The target was a cupin domain-containing protein from Acidobacteriota.

Target sequence: MISAYRIEKWEAKQSPDAAVLKKILEKDGFMTFQWSDQPGAVYPPHSHGEDQSHCIVSGKLELDVEGYGRFVLEAGDRDFMPAGTVHAARVLGDEPVVYLIGRKAQNSH

Starting nanobody (numbered sequentially, not by an antibody scheme): QLQLVESGGGLVQAGGSMRLSCAASRNVAGFVMGWHRQAPGKQRELVAKIYIGYPEYADSVKGRFTISRDNTKNTVYLQMNSLKVEDTAVYYCAAFDLQWAILYWGQGTQVTVSS

Folding the sequences together gives this model.
Amino acid sequence: MISAYRIEKWEAKQSPDAAVLKKILEKDGFMTFQWSDQPGAVYPPHSHGEDQSHCIVSGKLELDVEGYGRFVLEAGDRDFMPAGTVHAARVLGDEPVVYLIGRKAQNSH
Amino acid sequence: QLQLVESGGGLVQAGGSMRLSCAASRNVAGFVMGWHRQAPGKQRELVAKIYIGYPEYADSVKGRFTISRDNTKNTVYLQMNSLKVEDTAVYYCAAFDLQWAILYWGQGTQVTVSS
Repeated sequence: MISAYRIEKWEAKQSPDAAVLKKILEKDGFMTFQWSDQPGAVYPPHSHGEDQSHCIVSGKLELDVEGYGRFVLEAGDRDFMPAGTVHAARVLGDEPVVYLIGRKAQNSH
Repeated sequence: QLQLVESGGGLVQAGGSMRLSCAASRNVAGFVMGWHRQAPGKQRELVAKIYIGYPEYADSVKGRFTISRDNTKNTVYLQMNSLKVEDTAVYYCAAFDLQWAILYWGQGTQVTVSS
């Protein structure tokens, strides 16, 4: 269970890739799938019903997180977002953002 | 569960137009609705998606394809104009439930563009 919003920045010398990031998220207990958004994409304020993570493979994703502020996630960065955290998202720059969305394993479909 | 049923595919000559429809079995107003396609021997790729009133398009279809939705009918559409042979693919409807991070897929509909 994630108790507070936080971000972990990529600090490894190796360039991040999706397979490495997927393993990192799975080790933290997330089920993952890949998502992408084009330049100009906007997600107005919303929240999720369960703890989630956004882990950037490439491009830049800006998150405006209610109660915490505005953050830019870049390749290798990931957040830890508690269920119910209200946030908005948008793609920064002229490149698509590709990222892994992680959800906790106790959620069944 | 959510079911997605595509329709409107078929054979069309290059330069022609075609409209695909995707009917959802329940309310999808808060979902990101989209179309993806998969040509033989290629990976599935995004064509277009729409969240609320904010559409996005792959570069290869900009200016030719238009995504729209009618929430009163729980239906999303893809209007495809100026079709090219390269647009030949199986087109899949997708619905992403932002609330629960669940992605649903339809069965696909074949679009074949002949020269």

All structures and outcomes here were computed, not measured, so real binding may differ.

The first variant changed Lys49 to Met and Glu56 to Asp in the nanobody's CDR2. Neither original residue had assignable contacts, because the starting design could not be placed reliably on the target. The pair was predicted to be harmful. The variant had no reliable placement either, leaving no structural explanation, and the starting design remained the baseline.

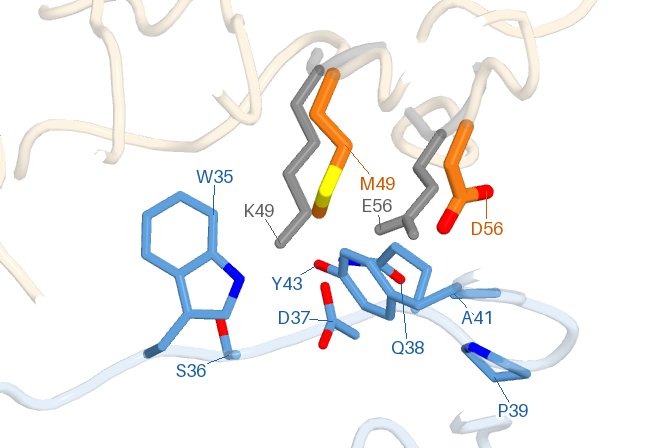
Lys49 to Met and Glu56 to Asp near target Trp35, Asp37 and Gln38, with old side chains gray, new ones orange and target residues blue. These views use one predicted model apiece and draw its polar contacts as dashes; the text goes by what most predictions agree on, which may be fewer bonds.

Next, Glu56 to Gln was tried alone on the starting design. This variant was predicted to bind much more tightly and became the baseline. It settled into a defined pose, with Gln56 hydrogen bonding to target Asp37, Tyr43 and the Gln38 backbone, and resting against Asp37, Gln38 and Ala41. Glutamine is about the size of glutamate but is neutral and can donate hydrogen bonds, so it probably replaced repulsion from target Asp37 with a favorable interaction.

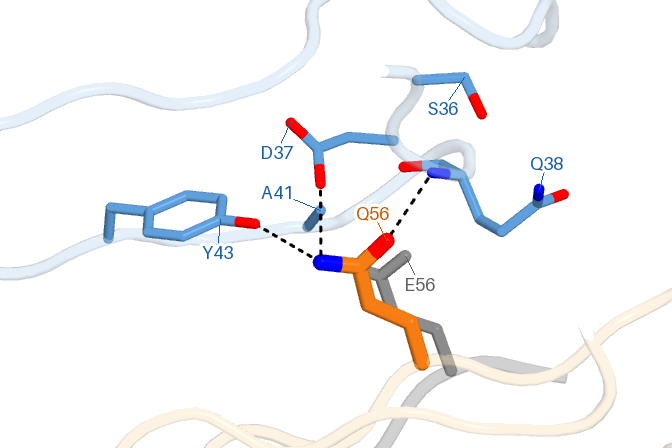
Glu56 to Gln beside target Asp37, Gln38, Ala41 and Tyr43.

Tyr51 to Phe in CDR2 came with Gln99 to Asp in CDR3. Tyr51 had lain against target Tyr43 and Pro44, and Gln99 against target His48 and Gly49. The combination was expected to help, and both mutations were carried forward. Phe51 kept its partners and added target His46, while Asp99 hydrogen bonded to the target's Gly49 backbone and, through its own backbone, to Gln52. Binder Ile52 and Leu98 also gained contacts. Both loops seemed to sit more snugly, though neither mutation could be credited alone.

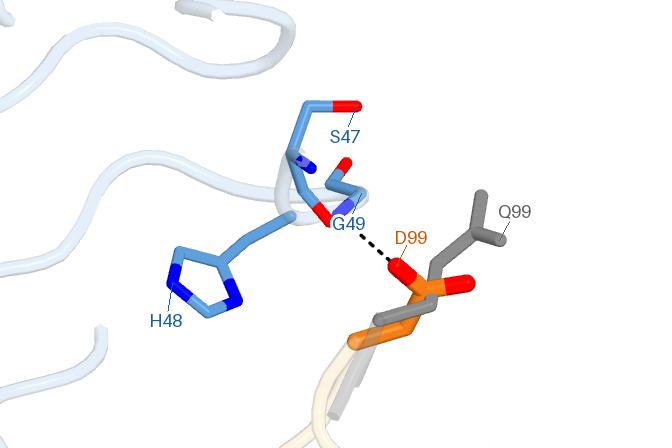
Gln99 to Asp beside target Ser47, His48 and Gly49.

Gln56 to Arg and Asp99 to Asn altered the residues bonded to target Asp37 and Gly49, respectively. Together they were predicted to weaken binding greatly, and no dependable pose remained. Arginine might look like a natural partner for an aspartate, but it may have been too long for this spot. The loss of charge at binder position 99 could also have contributed.

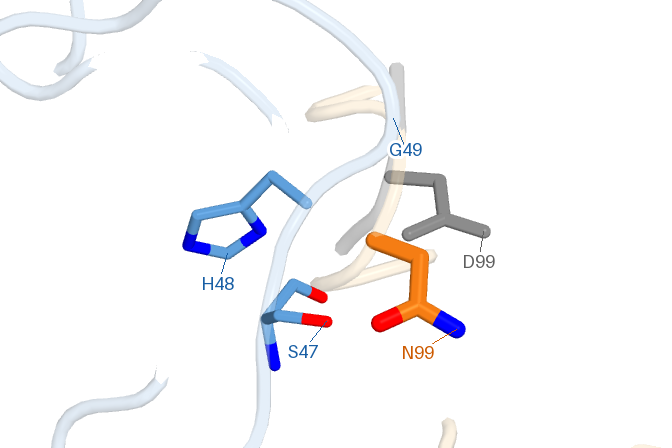
Asp99 to Asn with target Ser47, His48 and Gly49.

In CDR3, Ala101 to Glu replaced a small residue touching target Arg103. The mutation was predicted to be strongly deleterious. Glu101 hydrogen bonded to target Gln52 and contacted target Ile101 and Arg103, but formed no salt bridge. Meanwhile, binder Asp99 lost its hold on target Gly49 and Gln52. A likely cost was placing a carboxylate against a partly hydrophobic surface without pairing its charge.

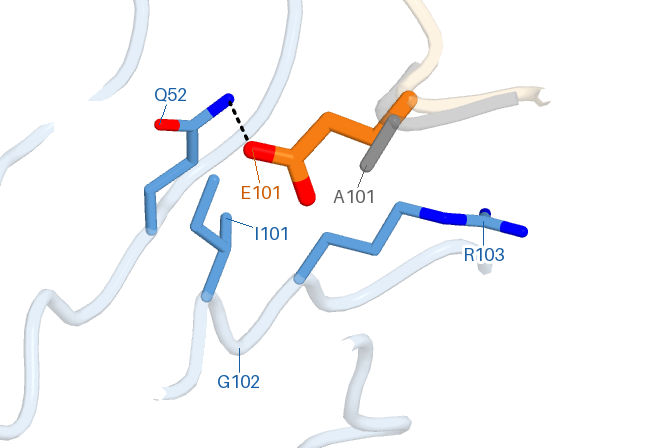
Ala101 to Glu near target Gln52, Ile101, Gly102 and Arg103.

Another variant combined Tyr57 to Asn in CDR2 with Leu98 to Asn in CDR3. Tyr57 had only grazed target Gln38, whereas Leu98 had rested against target His46 and His48. This pair was expected to hurt considerably. Asn57 stayed peripheral and Asn98 hydrogen bonded to target His46, but binder Asp99 and Trp100 no longer packed against target Gly49. The new polar contact may have been a poor trade for leucine's packing, although its effect was not isolated.

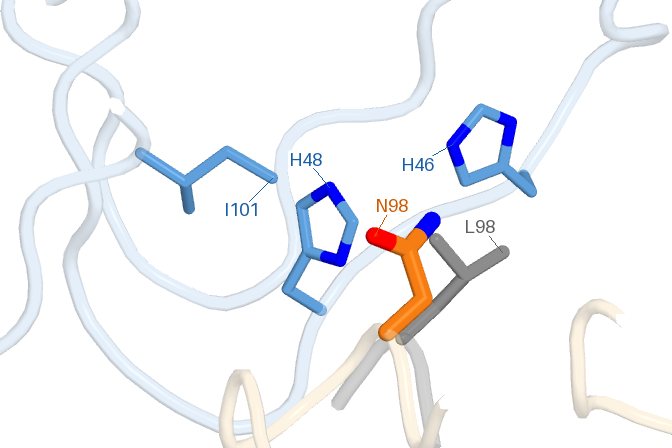
Leu98 to Asn among target His46, His48 and Ile101.

Phe96 to Arg and Leu98 to Gly both fell in CDR3. Phe96 had sat on a hydrophobic patch of target Phe33, Trp35 and Ile101, with Leu98 against target His46 and His48. The variant was predicted to bind far more weakly. Arg96 lost target Ile101, Gly98 kept only a backbone hydrogen bond to target His48, and binder Asp99 ended up near the similarly charged target Glu50. Lost hydrophobic packing and poorly placed charges were plausible causes.

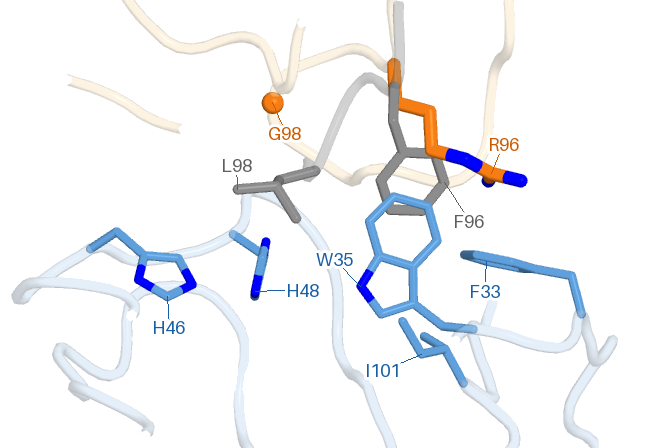
Phe96 to Arg and Leu98 to Gly with target Phe33, Trp35, His46, His48 and Ile101.

Tyr54 to Arg was then paired with Phe96 to Leu. Tyr54, in CDR2, had covered target Val42 and Pro44, and Phe96 the patch around target Trp35. The changes were predicted to be very harmful, and the nanobody could no longer be positioned with confidence. Each removed an aromatic ring from a nonpolar surface, so either could have been responsible.

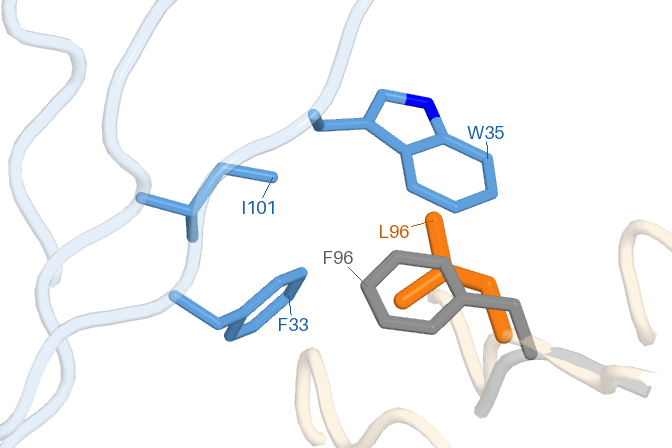
Phe96 to Leu facing target Phe33, Trp35 and Ile101.

Within CDR2, Tyr54 to Trp and Tyr57 to Asn changed the ring on target Val42 and Pro44 and the one brushing target Gln38. Weaker binding was predicted. Trp54 touched the same residues as before and Asn57 remained at the margin, so the contacts did not explain the decline.

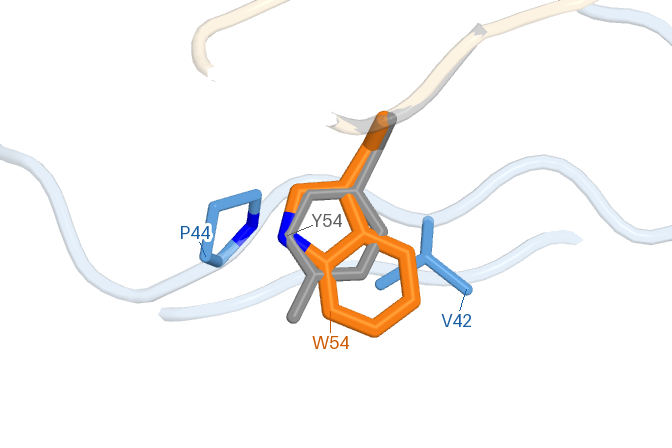
Tyr54 to Trp beside target Val42 and Pro44.

Phe51 to Met and Phe96 to Pro followed. Phe51 had nestled against target Tyr43, Pro44 and His46, and Phe96 against target Phe33, Trp35 and Ile101. The pair was predicted to be highly deleterious, with no credible pose. Neither replacement offers a flat aromatic face, and proline may also have distorted the backbone at the base of CDR3.

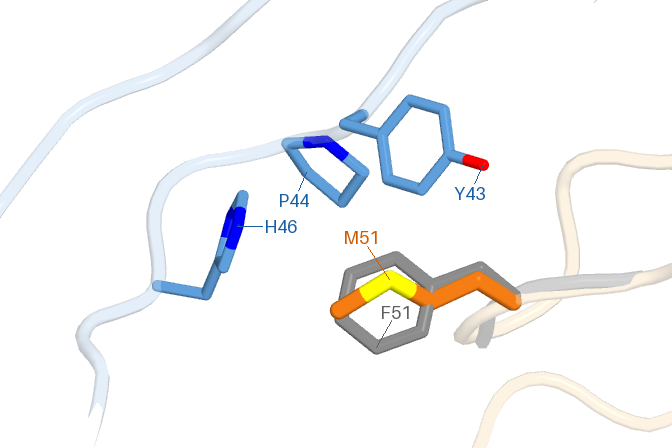
Phe51 to Met near target Tyr43, Pro44 and His46, with the variant overlaid on the baseline's pose.

Lys49 to Arg was tested with Phe51 to Glu. Lys49 had lain along target Trp35, hydrogen bonded to the Ser36 backbone and formed a salt bridge with Asp37, while Phe51 had contacted target Tyr43, Pro44 and His46. These mutations were expected to hurt badly, and the binding geometry became uncertain. Putting a charge in place of the ring was the more drastic change, but arginine might also have failed to reproduce lysine's fit.

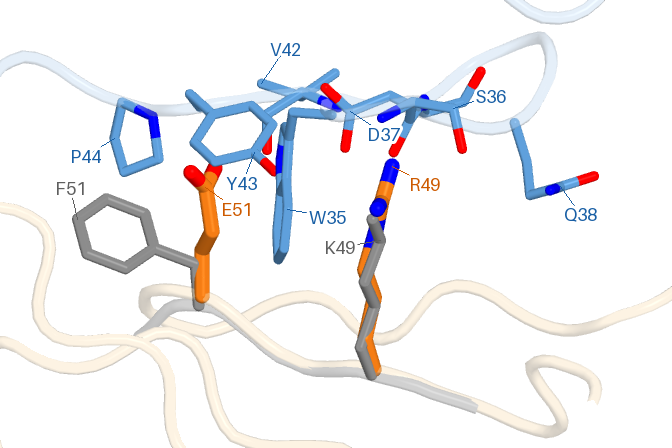
Lys49 to Arg and Phe51 to Glu, superimposed on the baseline's pose, near target Trp35, Asp37, Tyr43 and Pro44.

Phe51 to Val and Leu98 to His changed side chains that had both leaned on target His46. Much weaker binding was predicted, and no trustworthy pose emerged. Valine may have been too short to fill the ring's space, and histidine too polar to stand in for leucine, but there were no contacts to confirm either idea.

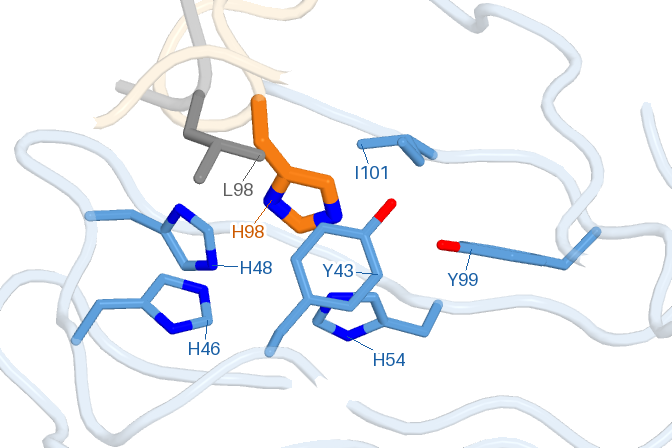
Leu98 to His among target Tyr43, His46, His48, His54, Tyr99 and Ile101.

Lys49 to Asn and Gln56 to Ser shortened the CDR2 residues that engaged target Asp37. This was predicted to weaken binding substantially. Asn49 still hydrogen bonded to that aspartate, but the salt bridge and the contacts with target Trp35 and Ser36 were gone, and Ser56 touched only target Ala41. The shorter side chains apparently could not span the polar network, and new packing by binder Val32 and Leu103 did not compensate.

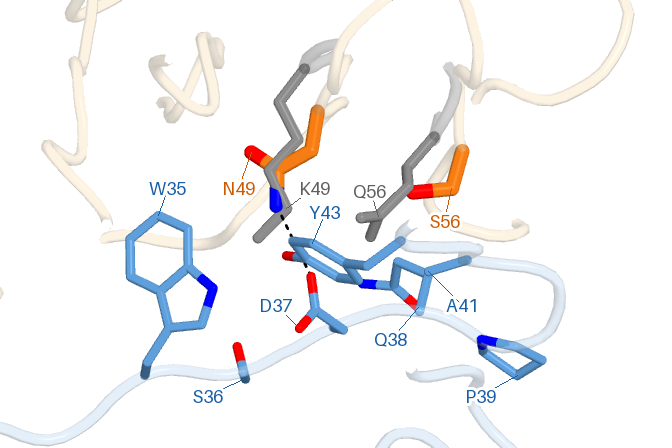
Lys49 to Asn and Gln56 to Ser near target Trp35, Ser36, Asp37, Gln38 and Ala41.

Trp100 to Leu and Ala101 to Leu changed neighbors in CDR3. Trp100 had contacted target Gly49 and Glu50, with a backbone hydrogen bond to Arg103, which binder Ala101 also touched. The variant was predicted to bind more tightly and became the baseline. Leu100 kept only the backbone bond, while Leu101 spread across target Phe33, Ile101, Gly102 and Arg103. Binder Asp99 switched its hydrogen bond from target Gly49 to His48, which binder Leu98 released. Fuller coverage of the hydrophobic patch was a likely reason, though the mutations were not tested separately.

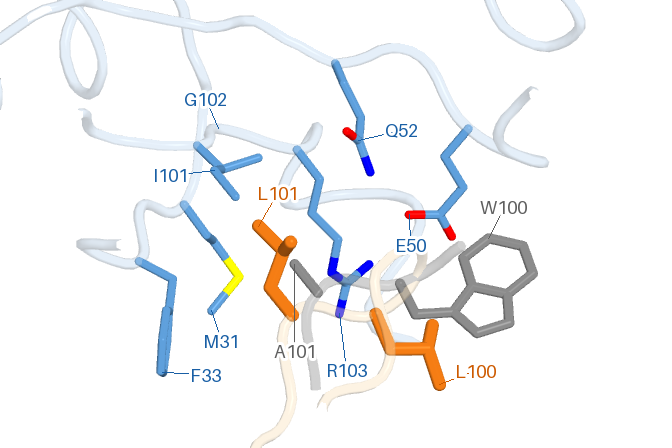
Trp100 to Leu and Ala101 to Leu with target Phe33, Glu50, Ile101, Gly102 and Arg103.

Phe96 to Tyr added a hydroxyl to the ring lying on target Phe33, Trp35 and Ile101. On its own, it was predicted to be harmful. Tyr96 retained only target Trp35, suggesting that the polar group kept the ring from seating fully on this nonpolar surface.

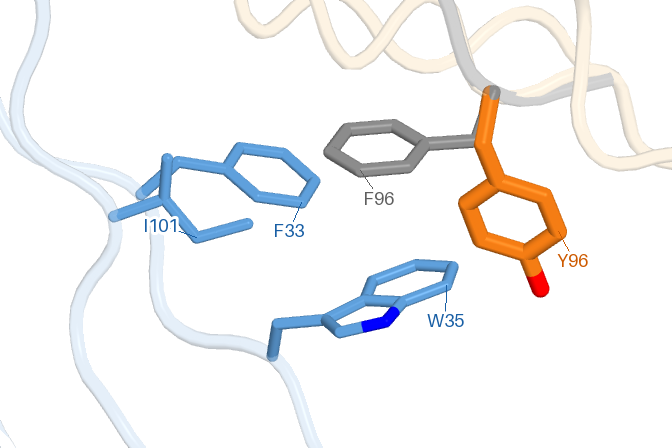
Phe96 to Tyr beside target Phe33, Trp35 and Ile101.

Lys49 to His and Asp99 to Leu replaced the salt bridge partner of target Asp37 and the hydrogen bond partner of target His48. The pair was expected to hurt severely. His49 kept only its contact with target Trp35, and Leu99 made just a backbone hydrogen bond to target Gly49. Binder Phe51, Ile52 and Tyr54 each lost some packing too, so removing the polar anchors seemed to loosen the wider interface.

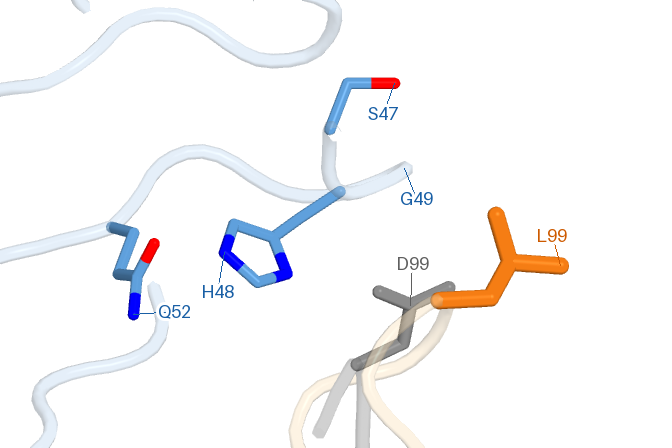
Asp99 to Leu near target Ser47, His48, Gly49 and Gln52.

Phe96 to Tyr appeared again, now with Leu100 to Ile. Phe96 had occupied the hydrophobic patch, and Leu100 had bonded to target Arg103 through its backbone. This variant was predicted to bind much more weakly. Tyr96 again touched only target Trp35, Ile100 kept the backbone bond, and binder Leu101 lost target Gly102. The drop exceeded that for tyrosine alone, which suggested an added cost from isoleucine, perhaps because branching next to the backbone constrained the loop.

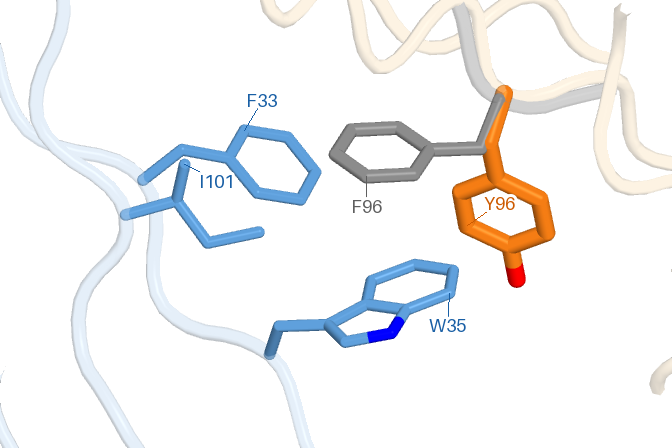
Phe96 to Tyr in this variant, with target Phe33, Trp35 and Ile101.

Phe96 to Tyr was also combined with Asp99 to Gln, altering the contacts with the hydrophobic patch and target His48. The combination was predicted to be strongly deleterious. Tyr96 held target Phe33 and Trp35 but not Ile101, and Gln99 bonded to the backbone of target Ser47 and Gly49. Binder Ile52 and Tyr54 lost packing. As this too fared worse than tyrosine alone, the longer, neutral glutamine probably suited the loop less well than aspartate.

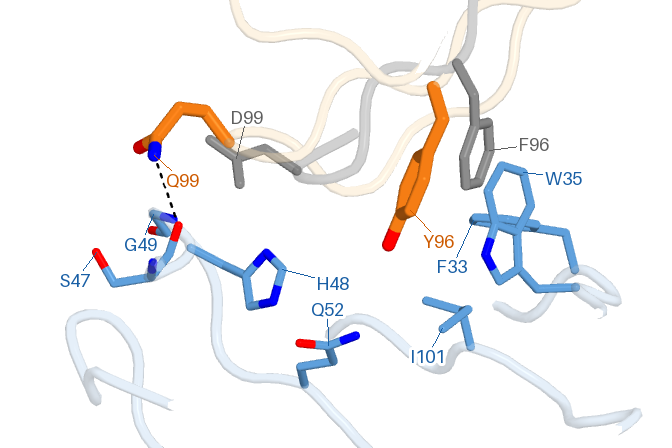
Phe96 to Tyr and Asp99 to Gln with target Phe33, Trp35, Ser47, His48 and Gly49.

Gln56 to Ser and Asp99 to Ser trimmed the residue bonded to target Asp37 and Gln38 and the one bonded to target His48. The pair was predicted to weaken binding sharply. Ser99 preserved a hydrogen bond to that histidine, but Ser56 reached only target Ala41. The lost bonds at binder position 56 were the likelier cause, although neither mutation was isolated.

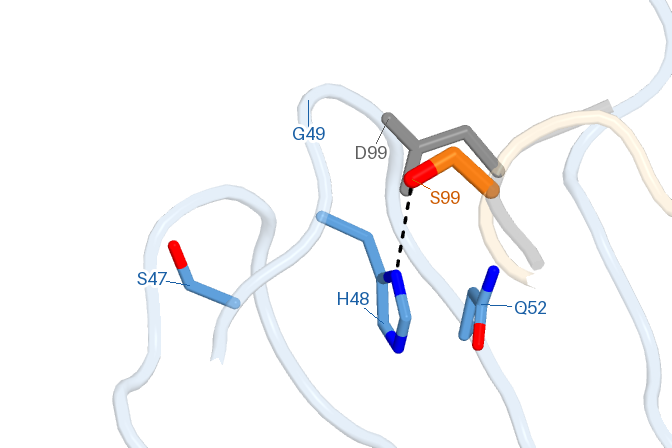
Asp99 to Ser beside target Ser47, His48, Gly49 and Gln52.

The best design overall carried Tyr51 to Phe, Glu56 to Gln, Gln99 to Asp, Trp100 to Leu and Ala101 to Leu. It had a confidently modelled interface and was predicted to bind far more tightly than the starting nanobody.

Final sequence: QLQLVESGGGLVQAGGSMRLSCAASRNVAGFVMGWHRQAPGKQRELVAKIFIGYPQYADSVKGRFTISRDNTKNTVYLQMNSLKVEDTAVYYCAAFDLDLLILYWGQGTQVTVSS

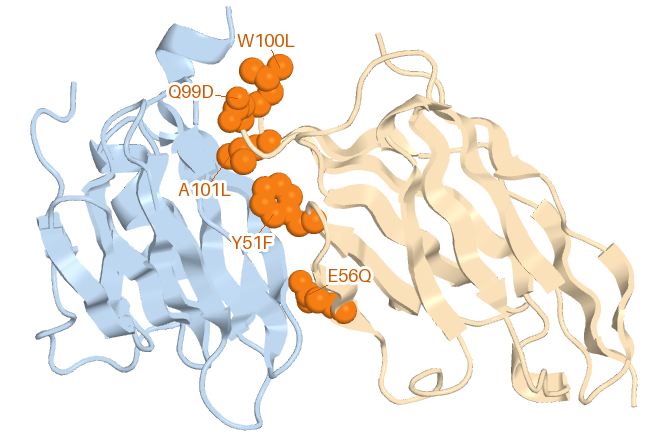
The final complex, with the target pale blue, the binder pale orange and the side chains that differ from the start as orange spheres.

In CDR2, the predictions favored a neutral amide at binder position 56, where glutamine reached target Asp37 and Gln38 and gave the only gain traceable to a single mutation. They also favored keeping Lys49, which both paired with target Asp37 and lay along Trp35. Aromatic rings at binder positions 51 and 54, supported by Ile52, covered the surface around target Pro44.

In CDR3, they favored hydrophobic side chains on the patch formed by target Phe33, Trp35 and Ile101: phenylalanine at binder position 96, where even tyrosine was expected to hurt, and leucine at 101. Binder Asp99 supplied a short polar link to target His48, and leucine was preferred at 98 and 100, although their final contacts ran through the backbone.

The predictions disfavored acidic residues at binder positions 56 and 101, polar or smaller replacements for the phenylalanines at 51 and 96, and shorter side chains at 49 and 56. Many of these preferences came from paired mutations, so they were less certain than those tested singly.